# Editing a minibinder against thiamine diphosphokinase

The target is thiamine diphosphokinase from Bacillaceae.

Target sequence: MTRVGIVGNGPKEQLPNLLTYQEEVDFWIGADRGALYLAEQGITIDIALGDFDSVTESEYAIIEKHAELFDKHPVMKNQTDLEIAIETGKKKEASEFYLFGATGGRLDHALMNLQLLYPLLQQGKRAVILDKGNRIEMLKPGSYSVEEEGYSYISFLAFTPVAAGLTLTGFVYPLENKTIHWGSSLCISNELSQKKGTFSFSKGILILVKSYDAV

Starting binder: SLEDLEMKFYWLATAEEFVQFLKENRKKLPFLSDKDYDYIVDSLEKDPDDEDQLNDLNAMFAEKIQKALQ

The predicted pose of the binder on its target:
Amino acid sequence: MTRVGIVGNGPKEQLPNLLTYQEEVDFWIGADRGALYLAEQGITIDIALGDFDSVTESEYAIIEKHAELFDKHPVMKNQTDLEIAIETGKKKEASEFYLFGATGGRLDHALMNLQLLYPLLQQGKRAVILDKGNRIEMLKPGSYSVEEEGYSYISFLAFTPVAAGLTLTGFVYPLENKTIHWGSSLCISNELSQKKGTFSFSKGILILVKSYDAV
Amino acid sequence: SLEDLEMKFYWLATAEEFVQFLKENRKKLPFLSDKDYDYIVDSLEKDPDDEDQLNDLNAMFAEKIQKALQ
């Protein structure tokens, strides 16, 4: 079972320290400028892919030097470089996807990238989007334990028209068997009241965000 | 596939949708006993506006279909 890390083309200043994830990632894919970001941190790139139209010749040479495999391709119809990288990870039988460089730039790109968590969830993959201040994942019904992991806030948003049966234990703002409708802010900016909390829900798809203020 | 049915179930919002889903797909849900099927359908049809009951039955079914997929 392979844990793949994918670094996309988002702004470098919004990346977390990628070195802290080396123990959680077995296989690194750099998409476009994301490959440069990996090379700059001294992380070996297992696959660098994309058309590389946003990098200079000197940057391209750096990427090529640090990549075990280099897959330069023209722009693919109806697929982003992040989507291509995800498909590459699936071909490597990855079970877990750590997605970096997917936020912080244009909001339309970030919204599209968030939606990519759904087909991964549908295929039984664990996927998380990570940036400097946020950890974002999509969840199907079940029971979960949760820790702060250095974040300040834990937020729950419905991805589906409803997310039902939400129960939060060990939170500052507890809930019991609550239905959340799409567009509701009811469960935004919660916090744990103890080291470890639990939550469960019975229907729908939830977006879970752990965050802290970027200022 | 059972995975497709799982995801379709998660998108349902109402007791009426849940009952319709179960009736339409009964033969594709062999993991669900006739006793549990009857209990869910009868309970939801008797009181479709009981939100706590709906949420509890949603959890019961979600657990069963997730176990069947393991």

All structures and outcomes described here are computed predictions, not measurements.

1. Within the binder, W11Y+L12F greatly decreases predicted affinity. In the starting design, Trp11 ends helix 1, hydrogen-bonding to target Tyr118 and lying against that residue, Phe159, Thr160 and Pro161. The backbone of binder Leu12 bonds to target Lys203. The variant has no reliable placement. Tyrosine may cover this largely nonpolar patch less well than tryptophan, although Phe12 could also be responsible. The starting design remains the working design.

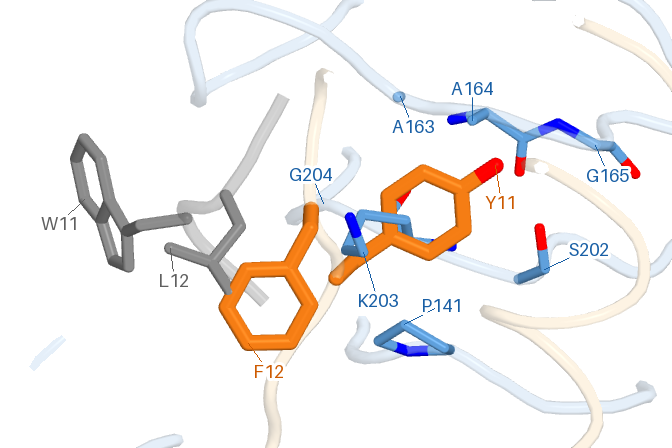
W11Y+L12F laid onto the earlier pose near target Pro141, Ala164 and Lys203, with old side chains gray, new ones orange and target residues blue. Dashes in these pictures mark polar contacts in a single prediction; the text follows the consensus of the predictions, so the two can differ.

2. With D4E+F9W+N58Y, the binder is predicted to bind far more strongly. Trp9 rests on target Lys203, as Phe9 did, and adds a backbone hydrogen bond to it. On helix 4, Tyr58 gives up asparagine's bond to Lys203 and contact with Ser202, lying instead against target Ala164 and Lys203. Aromatic rings suit the hydrocarbon stem of a lysine, which may explain the gain; position 4 has no lasting contact. Binder Asn55 and Asp56 gain bonds to target Thr179 and Asn177, respectively, while Tyr10 and Asn55 lose bonds involving their backbones. This variant becomes the working design.

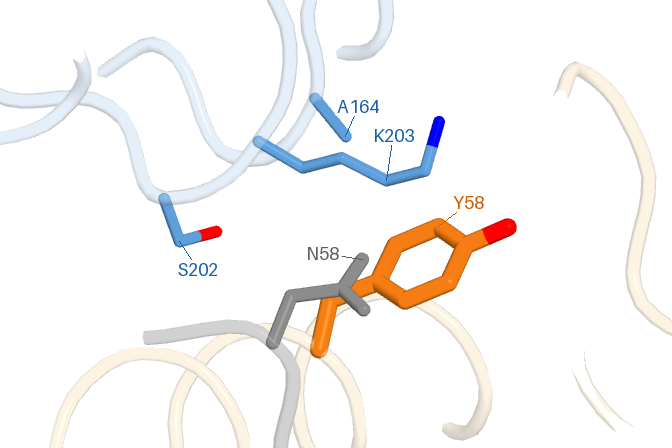
N58Y beside target Ala164, Ser202 and Lys203.

3. The D47N+D52K pair leaves predicted affinity about the same. Binder position 47 sits in a loop with no steady target contact, and position 52, on helix 4, only grazes target Asn177 with either charge. Neither edit is kept.

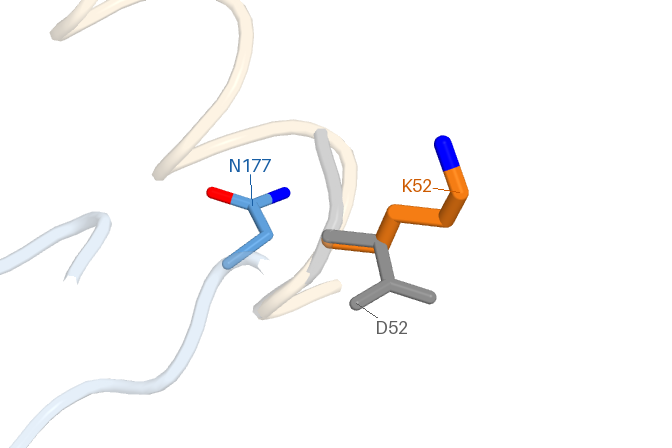
D52K beside target Asn177.

4. If W9F+Y10L+Y58D is introduced, binding is expected to weaken sharply. Phe9 lacks the backbone bond to target Lys203. Leu10 loses contact with that lysine, though it reaches target Lys140 and bonds through its backbone to Gly204. Asp58 forms a salt bridge with Lys203 but leaves Ala164, and binder Asp56 loses its bond to target Asn177. An added charge pair apparently cannot compensate for the reduced aromatic packing. The working design stands.

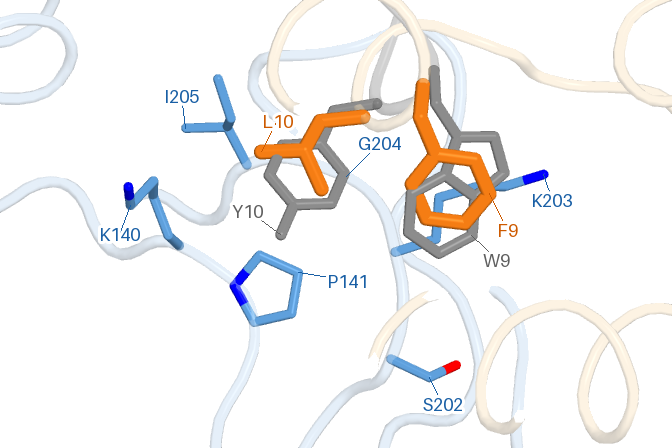
Y10L and W9F near target Lys140, Pro141, Lys203 and Gly204.

5. In the computation, E6D+Y10F+D52N+Q66E weakens binding greatly. The edits shorten Glu6, which pairs with target Lys140, and remove the hydroxyl from Tyr10, which sits against target Pro141, Lys203 and Gly204. Binder positions 52 and 66 only brush the target. No dependable pose emerges, so the cause is unresolved, and the edits are dropped.

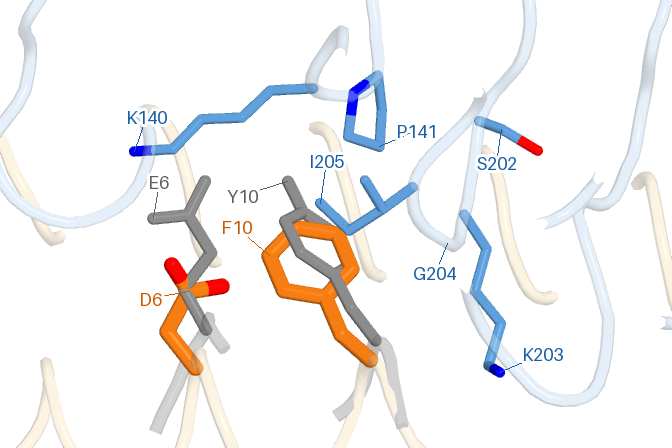
Y10F and E6D near target Lys140, Pro141 and Lys203.

6. Within the binder, D38N+D52K makes little difference to predicted affinity. Position 38, on helix 3, has no lasting target contact, and Lys52 again just skims target Asn177. Charge at these peripheral sites seems to matter little. The working design is unchanged.

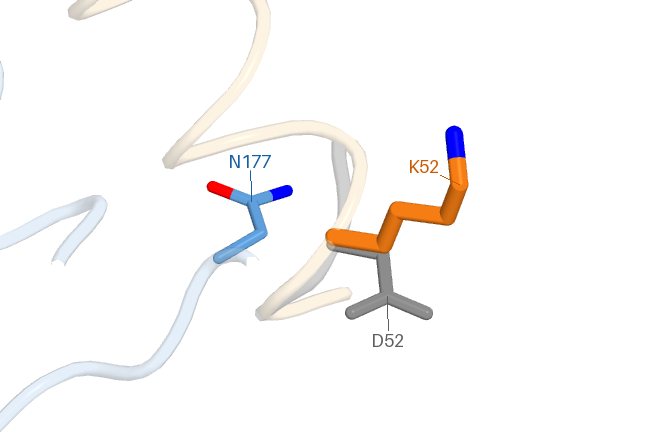
D52K next to target Asn177.

7. With E6D+Y58W+Q66N, the binder is predicted to bind far more weakly, and its placement is uncertain. Tryptophan may be too bulky for the place Tyr58 occupies against target Ala164 and Lys203. However, the shorter Asp6 may also reach target Lys140 poorly, and Asn66 shortens a residue that grazed target Pro141. The edits are discarded.

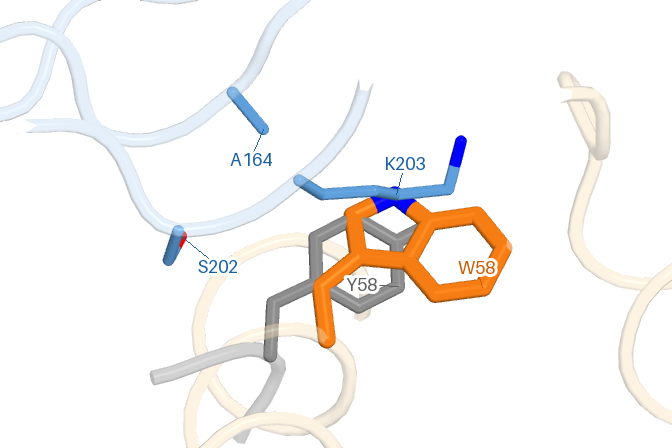
Y58W beside target Ala164, Ser202 and Lys203.

8. The L12K+N55L+D56E combination severely compromises predicted affinity. Lys12 keeps the backbone bond to target Lys203. Leu55 packs against target Ala164 and Asn177, but cannot make asparagine's bonds to Thr179 and the Asn177 backbone. The longer Glu56 loses the bond to Asn177, and binder Trp9 loses its backbone bond to Lys203. This polar strand of the target appears to prefer short hydrogen-bonding partners. The working design stays.

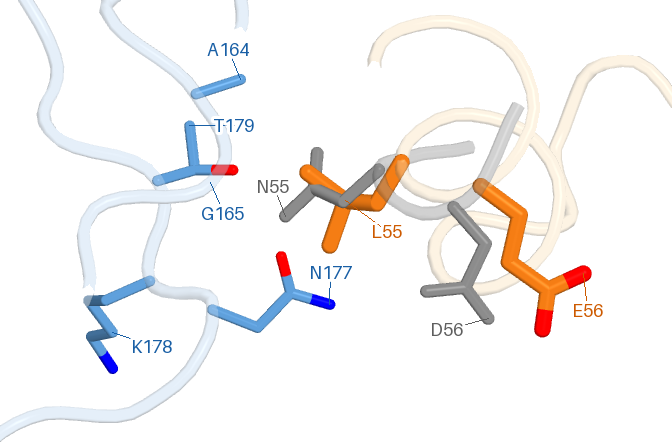
N55L and D56E near target Ala164, Asn177 and Thr179.

9. If L12I+A13V+Y58F is introduced, binding is expected to fall steeply. Two β-branched residues enter the loop after helix 1, where they could strain the backbone that bonds to target Lys203. Position 58 also loses its hydroxyl. The model cannot place this variant with confidence, leaving these explanations open, and it is set aside.

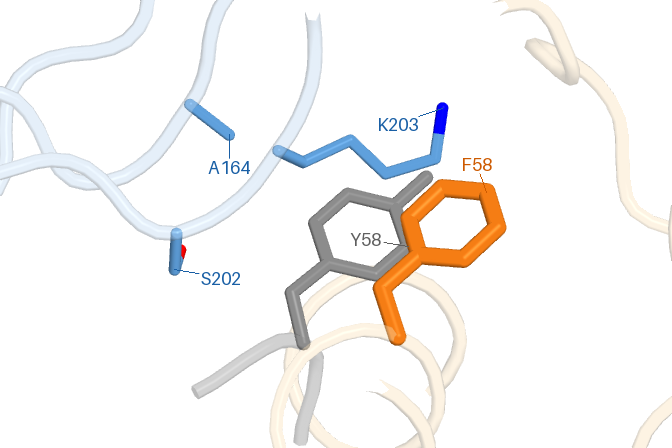
Y58F beside target Ala164, Ser202 and Lys203.

10. In the computation, E6R+K35E+D52K+Q53N strengthens binding. Arg6 replaces a salt bridge to target Lys140 with a nearby like charge, ordinarily a penalty. Binder Glu3, about a helical turn away, takes over the bridge, and Glu51 gains a bond to the backbone of target Thr179. Positions 35 and 53 have no steady contact, while Lys52 remains marginal. The gain may come from these indirect adjustments and cannot be assigned to one edit. All four enter the working design.

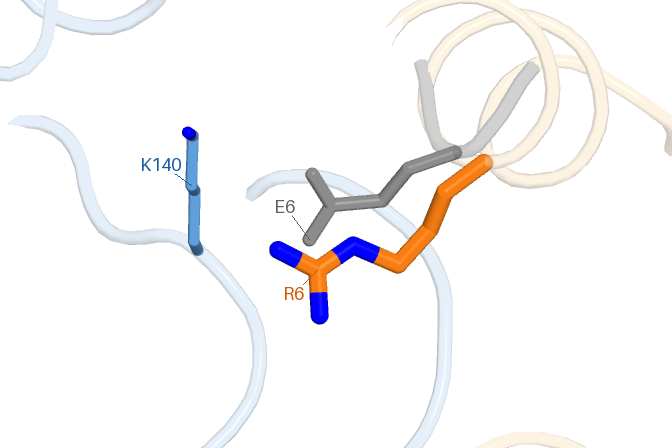
E6R beside target Lys140.

11. Within the binder, W9Y+A59K greatly decreases predicted affinity. Tyr9 still rests on target Lys203 but, like Phe9, lacks the backbone bond seen with tryptophan, and binder Tyr10 loses contact with the same lysine. Position 59 hardly reaches target Ser202 before or after. The larger indole may hold helix 1 in better register, though a cost from Lys59 is possible. Neither edit is retained.

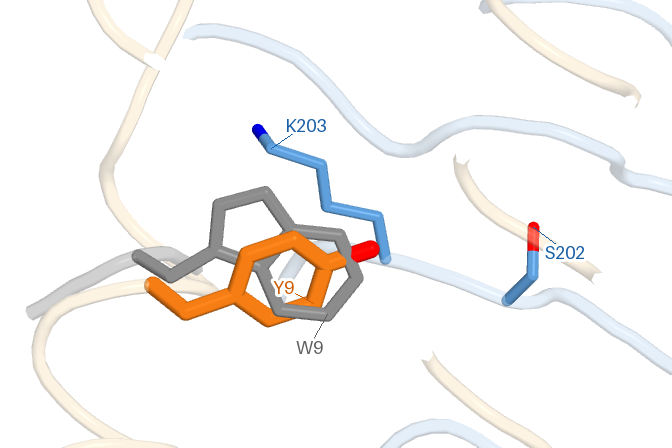
W9Y beside target Ser202 and Lys203.

12. With E3Y+Y10F+D56Q, the binder is predicted to bind much more weakly. Tyr3 exchanges the salt bridge with target Lys140 for bonds to the backbones of target Leu121 and Gln122. Phe10 keeps tyrosine's contacts, whereas Gln56 loses the bond to target Asn177. The new bonds seem insufficient to replace those made by the acidic residues. The working design holds.

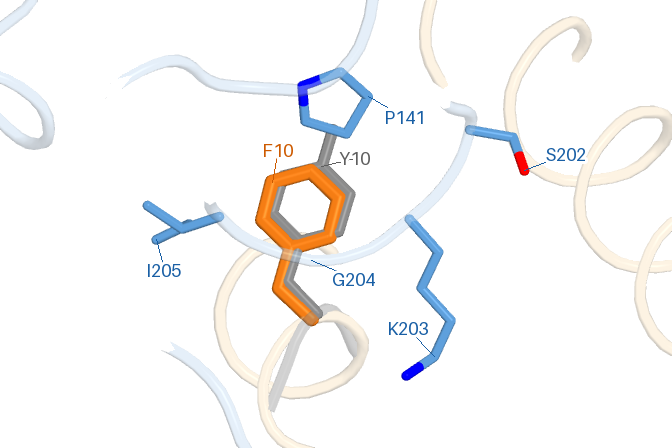
Y10F near target Pro141, Lys203, Gly204 and Ile205.

13. The D47N+L54Q pair boosts predicted affinity. Neither position contacts the target steadily, before or after. Elsewhere, binder Ala13 settles against target Pro161, and Glu51 against target Thr179. D47N was already part of a neutral variant, which hints at L54Q on helix 4, but direct contacts do not explain the gain. Both edits join the working design.

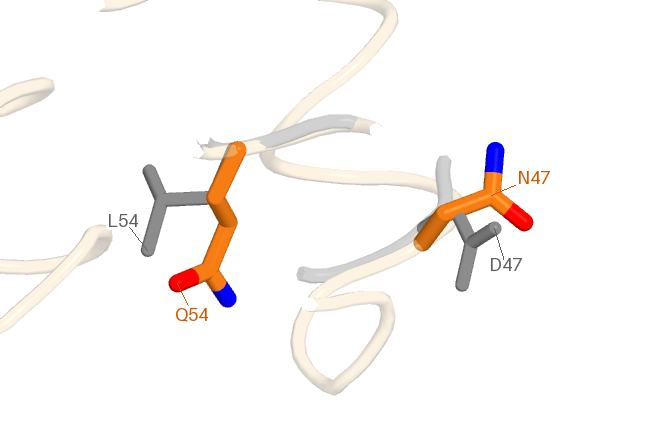
D47N and L54Q, with no target residue close enough to be drawn.

14. If Y10F+A13V+D56Q+A59L is introduced, binding is expected to weaken greatly. Phe10 adds contact with target Ile205, Val13 stays on Pro161, and Leu59 reaches Ser202. Yet Gln56 again fails to bond to target Asn177, and binder Glu51 loses its bond to the Thr179 backbone. Extra nonpolar contact appears not to offset the lost hydrogen bonds. The variant is not adopted.

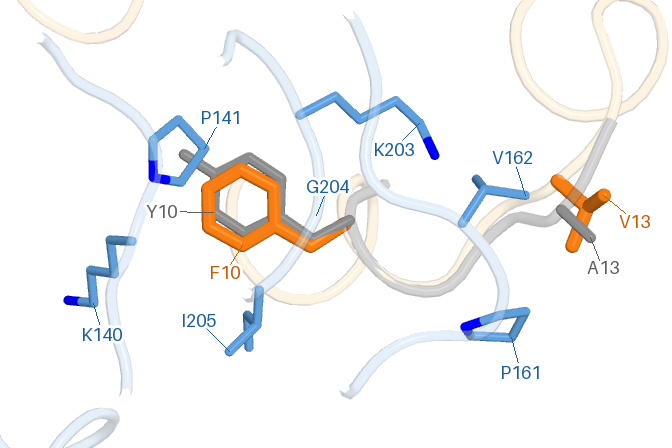
Y10F and A13V near target Pro141, Pro161, Lys203 and Ile205.

15. In the computation, M7F+Y10E weakens binding sharply. Phe7 retains methionine's contact with target Tyr118 but loses that with Lys140, and the salt bridge from binder Glu3 disappears. Glu10 only skims the Pro141, Lys203 and Gly204 surface that tyrosine covered. A carboxylate probably suits this patch poorly, despite the nearby lysine. The working design remains.

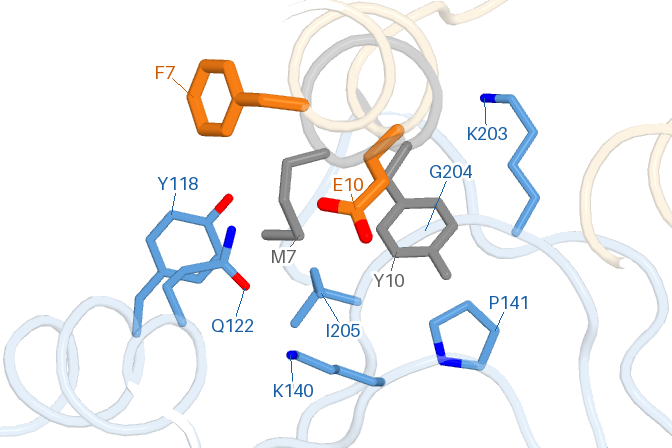
Y10E and M7F near target Tyr118, Lys140, Pro141 and Lys203.

16. Within the binder, Y10F+L12Y+K52I greatly decreases predicted affinity, and no trustworthy pose results. Position 52 only grazed target Asn177. Phe10 has kept its packing in other variants, so suspicion falls on the ring at loop position 12, beside target Lys203, though the edits are not separated. They are dropped.

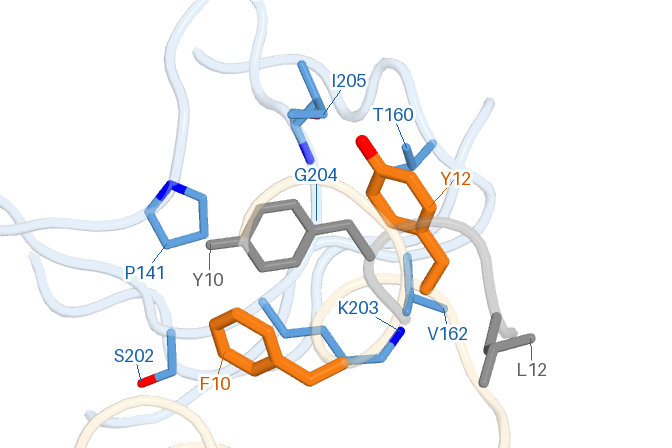
Y10F and L12Y laid onto the earlier pose near target Pro141, Val162 and Lys203.

The best design is variant 13, which carries D4E+E6R+F9W+K35E+D47N+D52K+Q53N+L54Q+N58Y. It has a confidently modelled interface and is predicted to bind far more strongly than the starting binder.

Final binder: SLEELRMKWYWLATAEEFVQFLKENRKKLPFLSDEDYDYIVDSLEKNPDDEKNQNDLYAMFAEKIQKALQ

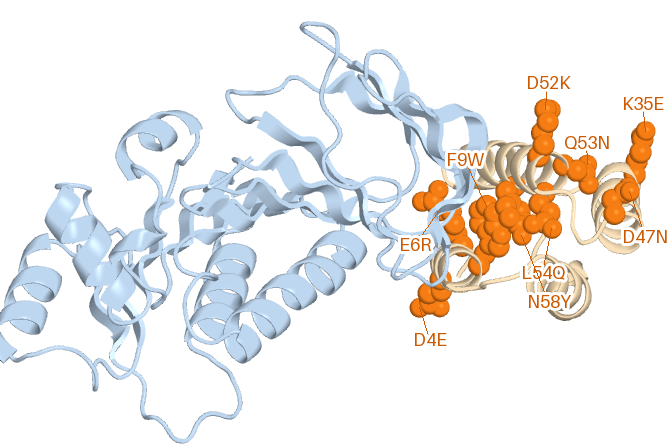
The final complex, with the target pale blue, the binder pale orange and side chains that differ from the start as orange spheres.

The predictions favor aromatic side chains around target Lys203: binder Trp9, Tyr10 and Tyr58, supported by backbone bonds from positions 9 and 12. They also favor Trp11 on the target's Tyr118 and Phe159–Pro161 patch, flexible Met7 against Tyr118 and Lys140, and an acidic partner for Lys140, here Glu3. Along target Asn177–Thr179, they favor the hydrogen-bonding side chains of binder Glu51, Asn55 and Asp56. Binder positions 38, 47 and 52 appear tolerant.

Because the edits came in groups, the cautions apply to combinations. The predictions disfavor variants that shrink the ring at binder position 9 or 11, replace Tyr10 or Tyr58, put aromatic or β-branched residues at position 12, enlarge Ala13 or Ala59, make position 55 nonpolar, or lengthen Asp56.